Mutations at the interface of a minibinder with a Vibrio DUF2492 domain-containing protein

The target is a DUF2492 domain-containing protein from Vibrio.

Target sequence: MSQSVHAHQVLHLLAEQDLNLQQLLERIELSFGNDATFHTCSREGMTIEELLEFFVQRQKIFVEGEMLSLNAARVCSH

Starting minibinder: NNNLHPGSPRARLRRLRRSQEPKQKHMRKAMKLLKRLQRARRQGRPSRRIVRQIKRIFRKLTREQQGDVRDYMRKKGLLSLMQQ

In silico complex, binder last:
Amino acid sequence: MSQSVHAHQVLHLLAEQDLNLQQLLERIELSFGNDATFHTCSREGMTIEELLEFFVQRQKIFVEGEMLSLNAARVCSH
Amino acid sequence: NNNLHPGSPRARLRRLRRSQEPKQKHMRKAMKLLKRLQRARRQGRPSRRIVRQIKRIFRKLTREQQGDVRDYMRKKGLLSLMQQ
């Protein structure tokens, strides 16, 4: 049913292009389902809202106007 | 039910903006300049002015942010341009 999705899979969606929040949420639903939970190396059981706030606080993404973009300097190496 | 809960798109965006620390604006500008530098180099265009702008914004970054930018430039083969 629901699966725990690693944070880097969500960040990958922004690596391809900048998205507004609605577009990102739609991509997440299509890619992972609407009941997914998320985890990082140190946290489990996160909602998408908690994950996005974590990304902003850790400077993984930038918010400018309505657009979200990846901070290329803080991406986990693939 | 998009507008009836704290989870509406506008409310979610506002919370994300509020969680963004003031120090991030210089980092955003630095990363935009680095993307411009990479584009100019790929296209064979002059980049000296872009490098000067990166050097100026670099001084405004925190020590942690400076490390991040330095590591990024090393990965992309750009670090020598900062050292002249």

All structures and binding outcomes described here are computed predictions rather than measurements.

The first step changes the binder from R to Y at position 12 and R to M at position 17, both in helix 1. Predicted engagement of the target intensifies greatly. R12 lies against target L25 and forms a salt bridge with E49, whereas Y12 rests on E53. R17 hydrogen-bonds to the backbone of target G65, whereas M17 settles against V56, V63 and L68, a hydrophobic patch that plausibly suits its flexible, nonpolar chain. The pose also shifts, bringing binder P9 and R10 onto target E49, so neither mutation can be credited alone. This variant becomes the working design.

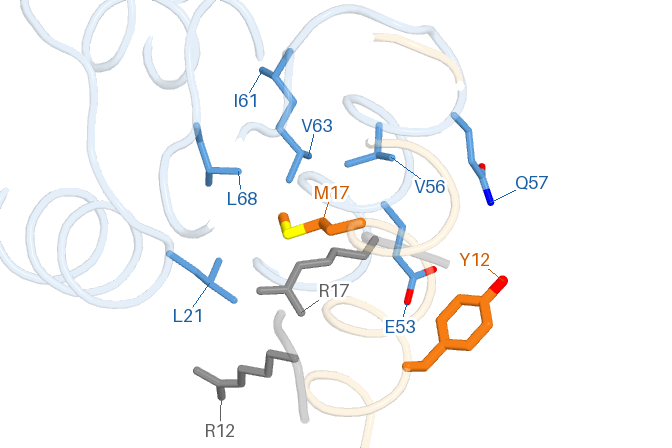
R to Y at position 12 and R to M at position 17 near target E53, V56, V63 and L68, with old side chains gray, new ones orange and target residues blue. Only one of the repeated predictions is pictured each time, with dashes for its possible hydrogen bonds; the text goes by what most predictions agree on, which may be fewer bonds.

The next step combines R to H at position 14, E to Q at position 21 and R to N at position 28. According to the structural model, binding decreases sharply, so the working design stands. H14 still touches target L21, and Q21 preserves the contacts with target V63, E64 and G65. Binder R28, however, spans target F62, V63 and E64 and hydrogen-bonds to the V63 backbone, while N28 reaches only F62. Asparagine is probably too short for this strand.

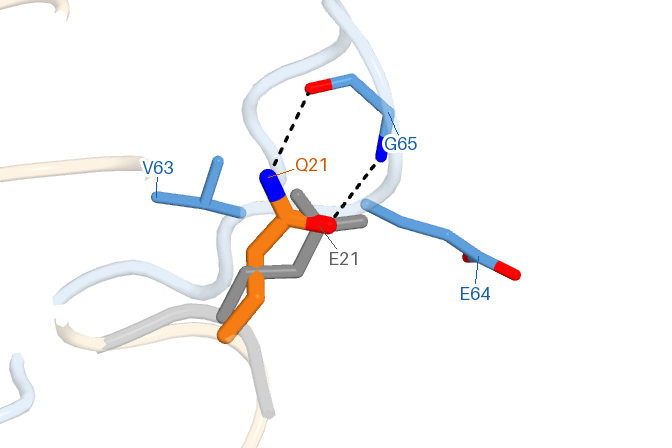
E to Q at position 21, beside target V63, E64 and G65.

Introduced together, P to H at position 9 and E to Y at position 21 severely compromise predicted affinity and are discarded. H9 meets target E49 as proline does, but Y21 lacks the hydrogen bond from position 21 to the backbone of target G65. Binder R10 also loses its salt bridge to E49, and R28 its bond to the V63 backbone. The bulky ring may fit poorly against the strand, although removing the proline could also matter.

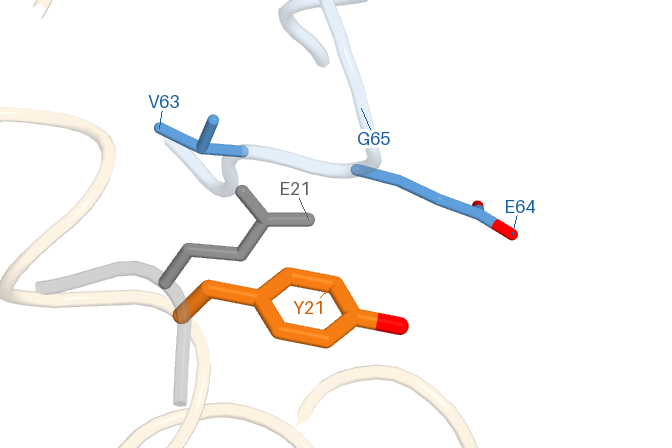
E to Y at position 21, with target V63, E64 and G65.

With Y to R at position 12 and L to F at position 13, the prediction is approximate parity. R12 turns a packing contact with target E53 into a salt bridge, and F13 adds V56 to the leucine's partners L21, L52 and E53. Binder M17 meanwhile loses V56, so gains and losses may cancel. Neither mutation is adopted.

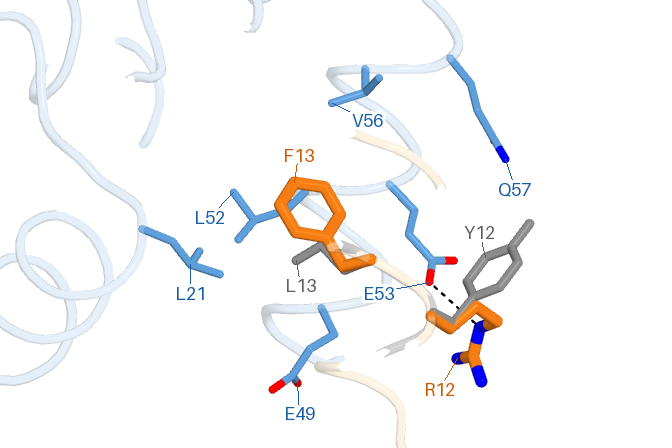
Y to R at position 12 and L to F at position 13, among target L21, L52, E53 and V56.

The following step makes R to T at position 10, L to T at position 13 and M to L at position 27. Engagement is predicted to wane, and the variant is dropped. T10 only grazes the target, giving up the arginine's packing on L25 and salt bridge with E49. T13 retains target L52 but loses L21 and E53, while L27 keeps F62. A small polar residue at position 13 probably covers too little of this largely nonpolar site.

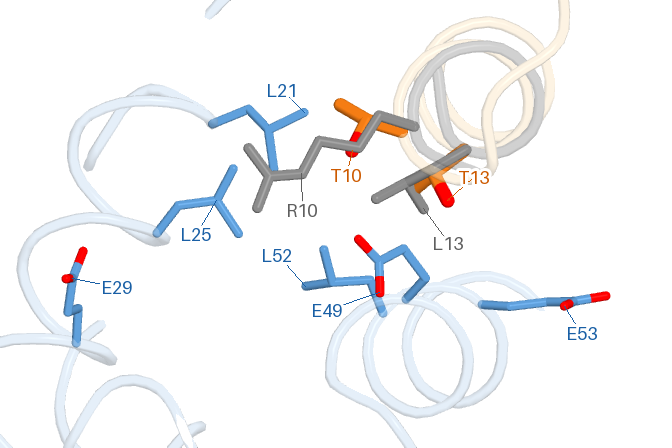
R to T at position 10 and L to T at position 13, facing target L21, L25, E49 and L52.

For R to E at position 10 with L to H at position 16, the model leaves binding essentially unaffected. E10 hardly reaches the target and cannot pair with the like-charged E49. H16 keeps the leucine's contacts with target E53 and V56 and adds a hydrogen bond to the E53 backbone. Either the R10 salt bridge is dispensable or the histidine compensates for it. The working design is unchanged.

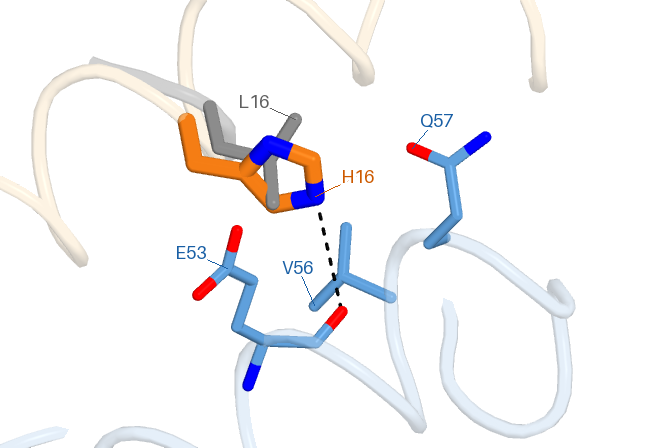
L to H at position 16, near target E53, V56 and Q57.

Y to W at position 12 and R to Y at position 28 give a lower predicted affinity and are set aside. W12 makes only marginal contact with target E53. Y28 lies on target F62 and E64 but lacks the bond to the V63 backbone, and binder K32 loses its salt bridge to target E64. Aromatic surface seems a poor substitute for these polar links.

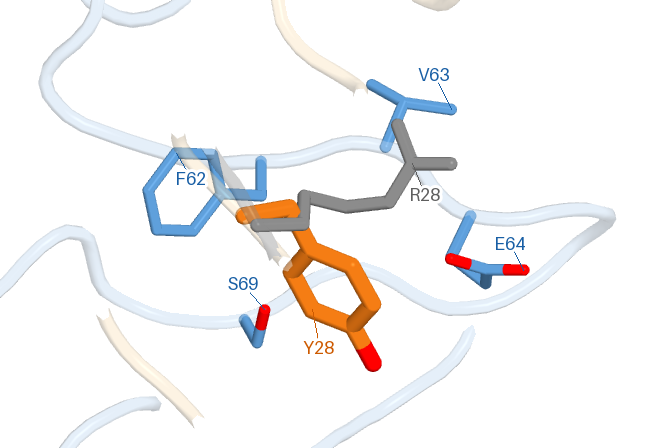
R to Y at position 28, against target F62, V63 and E64.

The variant with E to M at position 21, R to N at position 28 and K to F at position 32 shows a large predicted loss and is rejected. It cannot be placed reliably on the target, so its contacts are unknown. The original residues supply backbone hydrogen bonds to target G65 and V63 and a salt bridge to target E64, and replacing all three plausibly unfastens the helix from the strand.

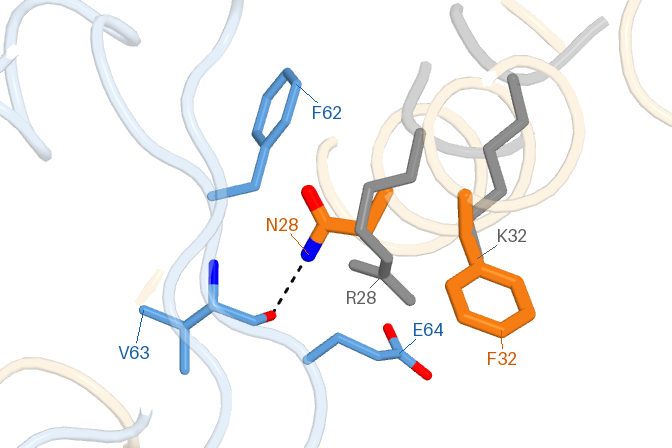
R to N at position 28 and K to F at position 32, with target F62, V63 and E64.

After R to A at position 10 and K to G at position 32, modelled engagement weakens, and the working design is retained. A10 merely brushes target L21 and G32 has no stable partner, so the salt bridges to target E49 and E64 both disappear. Because the first was lost earlier without net cost, position 32 is the likelier cause, particularly as glycine also tends to destabilize helices.

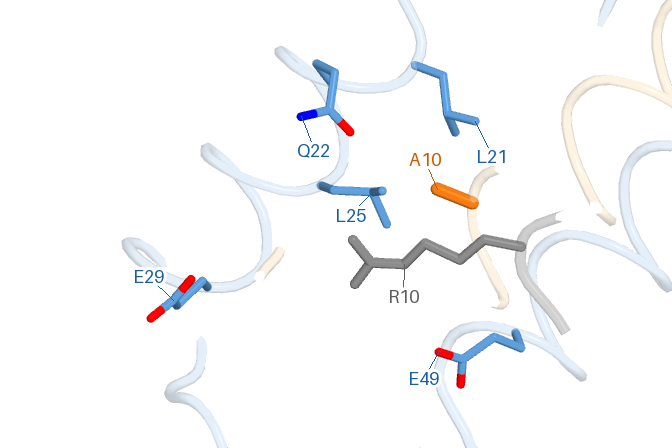
R to A at position 10, near target L21, L25 and E49.

Next come M to R at position 31, K to R at position 32 and, in helix 3, D to N at position 68. The model predicts much weaker binding, and none is kept. No trustworthy pose emerges, so only the old contacts offer clues. Binder M31 sits on target F62, A72 and A73, a nonpolar surface that probably disfavors arginine. Neutralizing binder D68 also removes a charge partner for target R74.

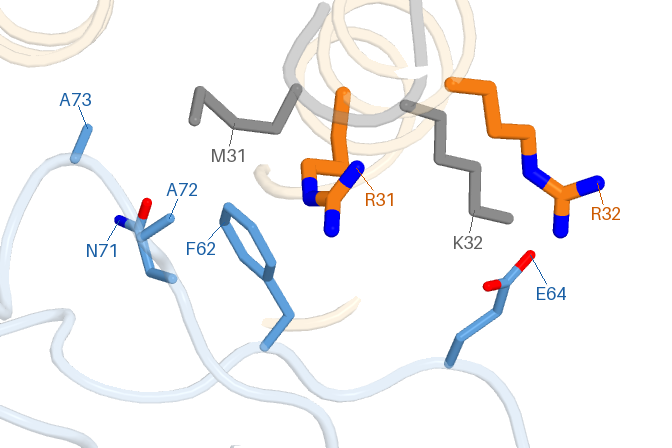
M to R at position 31 and K to R at position 32, laid onto the earlier pose near target F62, E64, A72 and A73.

Placed in the binder, E to R at position 21, R to H at position 28 and Y to Q at position 72 give a greatly reduced predicted affinity and are abandoned. R21 keeps the bond to target G65 but no longer contacts target E64. H28 exchanges the V63 backbone bond for one to target S69, and Q72 replaces packing on target A72 with a bond to its backbone. The new hydrogen bonds apparently do not make up for what is lost.

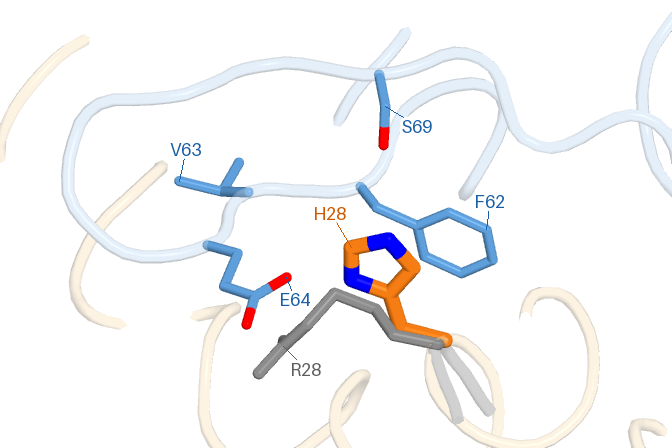
R to H at position 28, with target F62, V63, E64 and S69.

L to K at position 13, Q to L at position 20 and E to N at position 64 yield a steep predicted loss and go no further. The binding pose is again uncertain. Lysine brings a charge to the site beside target L21 and L52, leucine cannot repeat the glutamine's hydrogen bond to target Q59, and asparagine cannot form a salt bridge with target R74. Any of these could contribute.

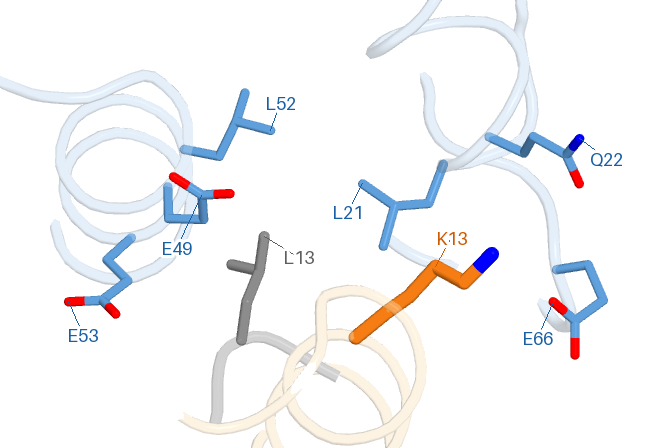
L to K at position 13, laid onto the earlier pose near target L21, L52 and E53.

With M to L at position 17 and E to Q at position 21, predicted engagement persists nearly unchanged, and the working design remains. L17 covers target V56, V63 and L68 and also reaches L21, while Q21 keeps all the glutamate's contacts. Position 17 thus seems to accept another aliphatic residue, and position 21 seems not to need a charge. This points to position 28 or 14 as the cause of the loss in the second step.

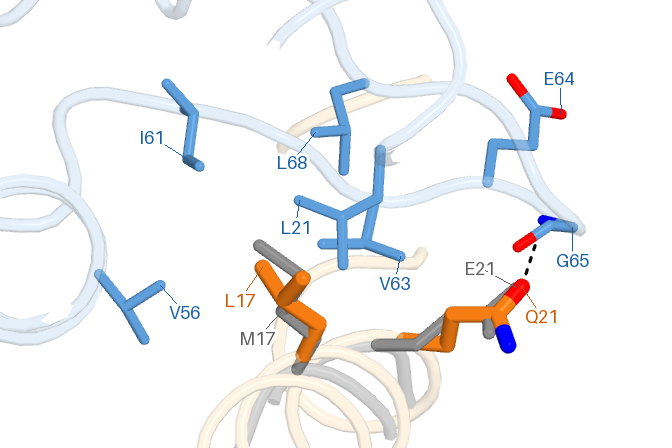
M to L at position 17 and E to Q at position 21, beside target L21, V56, V63, G65 and L68.

The model finds that R to V at position 10, L to Y at position 13 and R to M at position 28 strongly decrease binding, and they are not retained. The pose shifts, and V10 has no lasting contact. Y13 leaves target L52 and E53 and hydrogen-bonds to the backbones of L21 and E66. Since phenylalanine stayed in the original site, the tyrosine hydroxyl may favor this move. M28 touches target F62 and E64, but its side chain cannot bond to the V63 backbone.

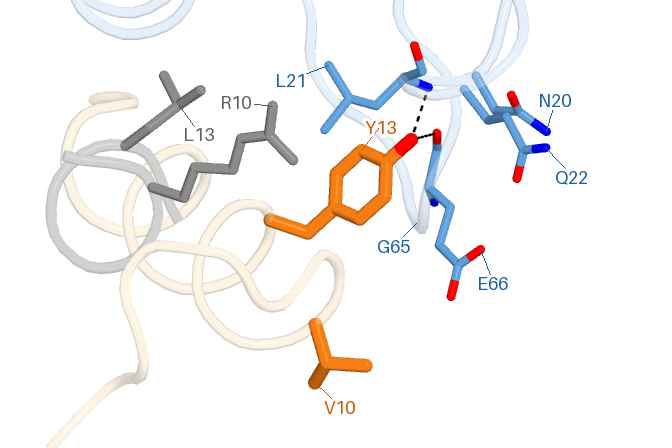
R to V at position 10 and L to Y at position 13, with the old binder laid onto the new pose near target L21 and E66.

Introducing E to H at position 21, E to M at position 64 and Y to W at position 72 heavily compromises predicted affinity, leaving the working design in place. H21 bonds to the backbones of target V63 and G65, and W72 still rests on target A72 and A73. The clearest loss is at binder position 64, where methionine scarcely contacts target R74 and the salt bridge is gone, which suggests that an acid is preferred there.

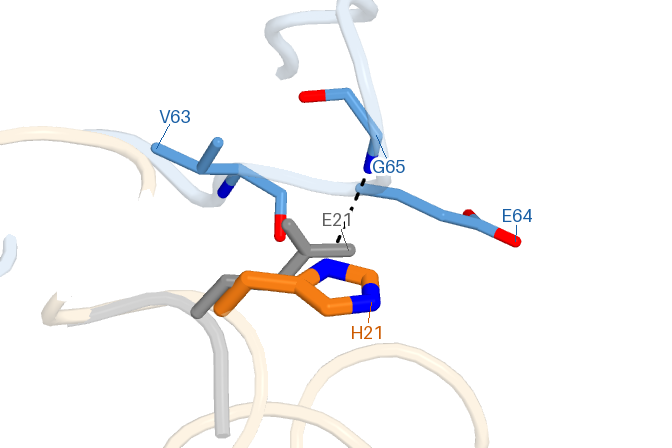
E to H at position 21, next to target V63, E64 and G65.

M to L at position 27, E to M at position 64 and D to L at position 68 bring a large predicted loss and are also discarded. L27 maintains contact with target F62. M64 no longer reaches target R74, and L68 touches it without pairing with its charge. The removal of both salt bridges from helix 3 is the most plausible explanation.

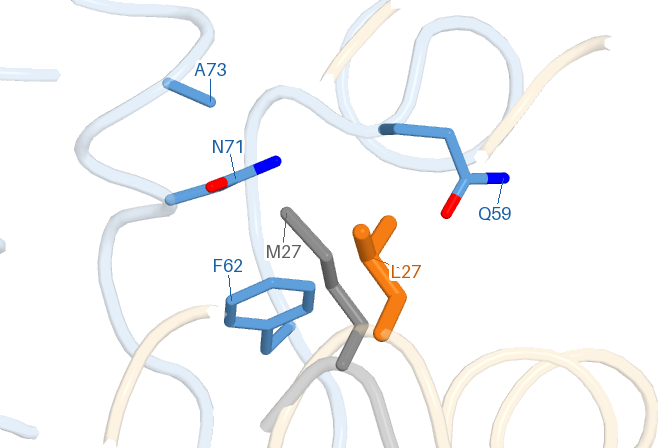
M to L at position 27, near target Q59 and F62.

A further step makes Y to R at position 12, Q to E at position 65 and M to L at position 73. Predicted engagement intensifies, and this variant becomes the working design. R12 adds a salt bridge to its packing on target E53. Binder Q65 has no consistent partner at this stage, whereas E65 hydrogen-bonds to target Q59, on which binder Q24 now also packs. Neither residue at position 73 holds a steady contact. The new polar links probably help, but R12 gave no net gain alongside F13, and no variant separates the three mutations.

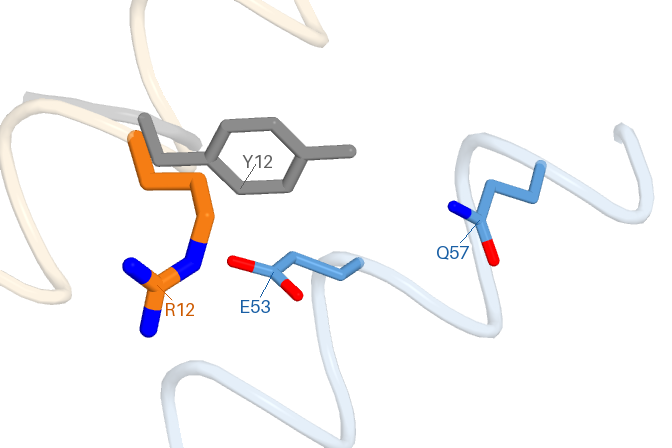
Y to R at position 12, facing target E53 and Q57.

According to the model, R to F at position 10, E to Y at position 21 and K to L at position 23 greatly decrease binding, and they are not adopted. F10 packs against target L25, I48 and E49 but forfeits the salt bridge. Y21 retains only a glancing contact with target V63, and L23 loses the lysine's faint contact with Q59. Both tyrosine variants at position 21 lack the bond to target G65, suggesting that this ring is poorly suited to the site.

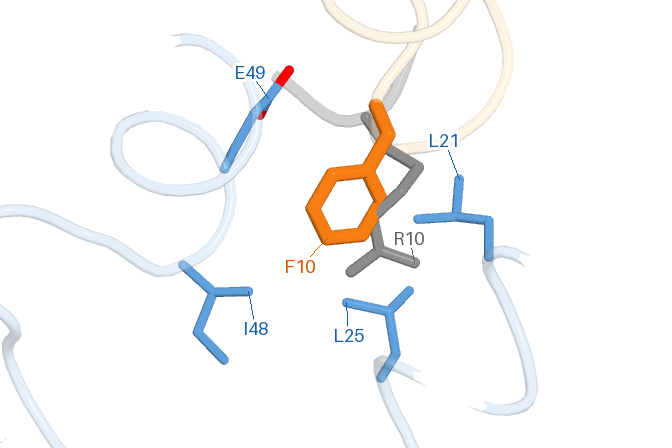
R to F at position 10, among target L25, I48 and E49.

The best design overall is therefore the one from the seventeenth step, with a confidently modelled interface and far stronger predicted binding than the start. It carries M17, E65 and L73, and position 12 has returned to arginine, now paired with target E53 instead of E49.

Final minibinder: NNNLHPGSPRARLRRLMRSQEPKQKHMRKAMKLLKRLQRARRQGRPSRRIVRQIKRIFRKLTREEQGDVRDYLRKKGLLSLMQQ

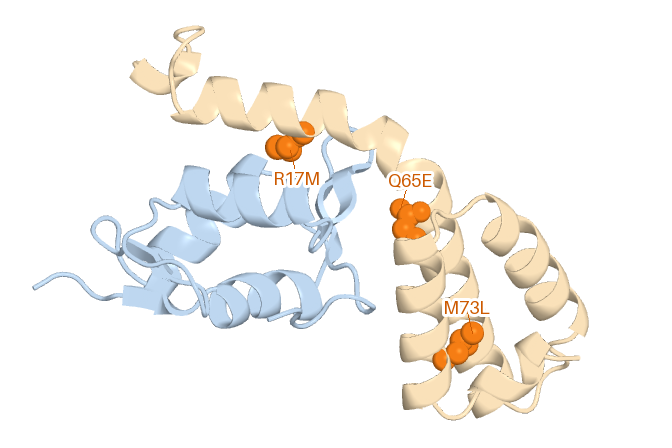
The final complex, with the target pale blue, the binder pale orange and side chains that differ from the start shown as orange spheres.

Although every step changes several residues, the predictions consistently favor a nonpolar center held by polar links. The center needs leucine or perhaps phenylalanine at binder position 13 for target L21 and L52, methionine or leucine at 17 for V63 and L68, and probably M31 and an aromatic residue at 72 for the surface around target A72 and A73. Along the target strand, the predictions favor glutamate or glutamine at 21 for the G65 backbone, arginine at 28 for the V63 backbone, and lysine at 32 for target E64. Acids at binder positions 64 and 68 complement target R74, E65 bonds to Q59, and R12 pairs with E53, while R10 appears more negotiable. The predictions argue against tyrosine at 21, replacing R28, neutralizing the two acids that face R74, and placing polar or charged side chains at 13 or 31.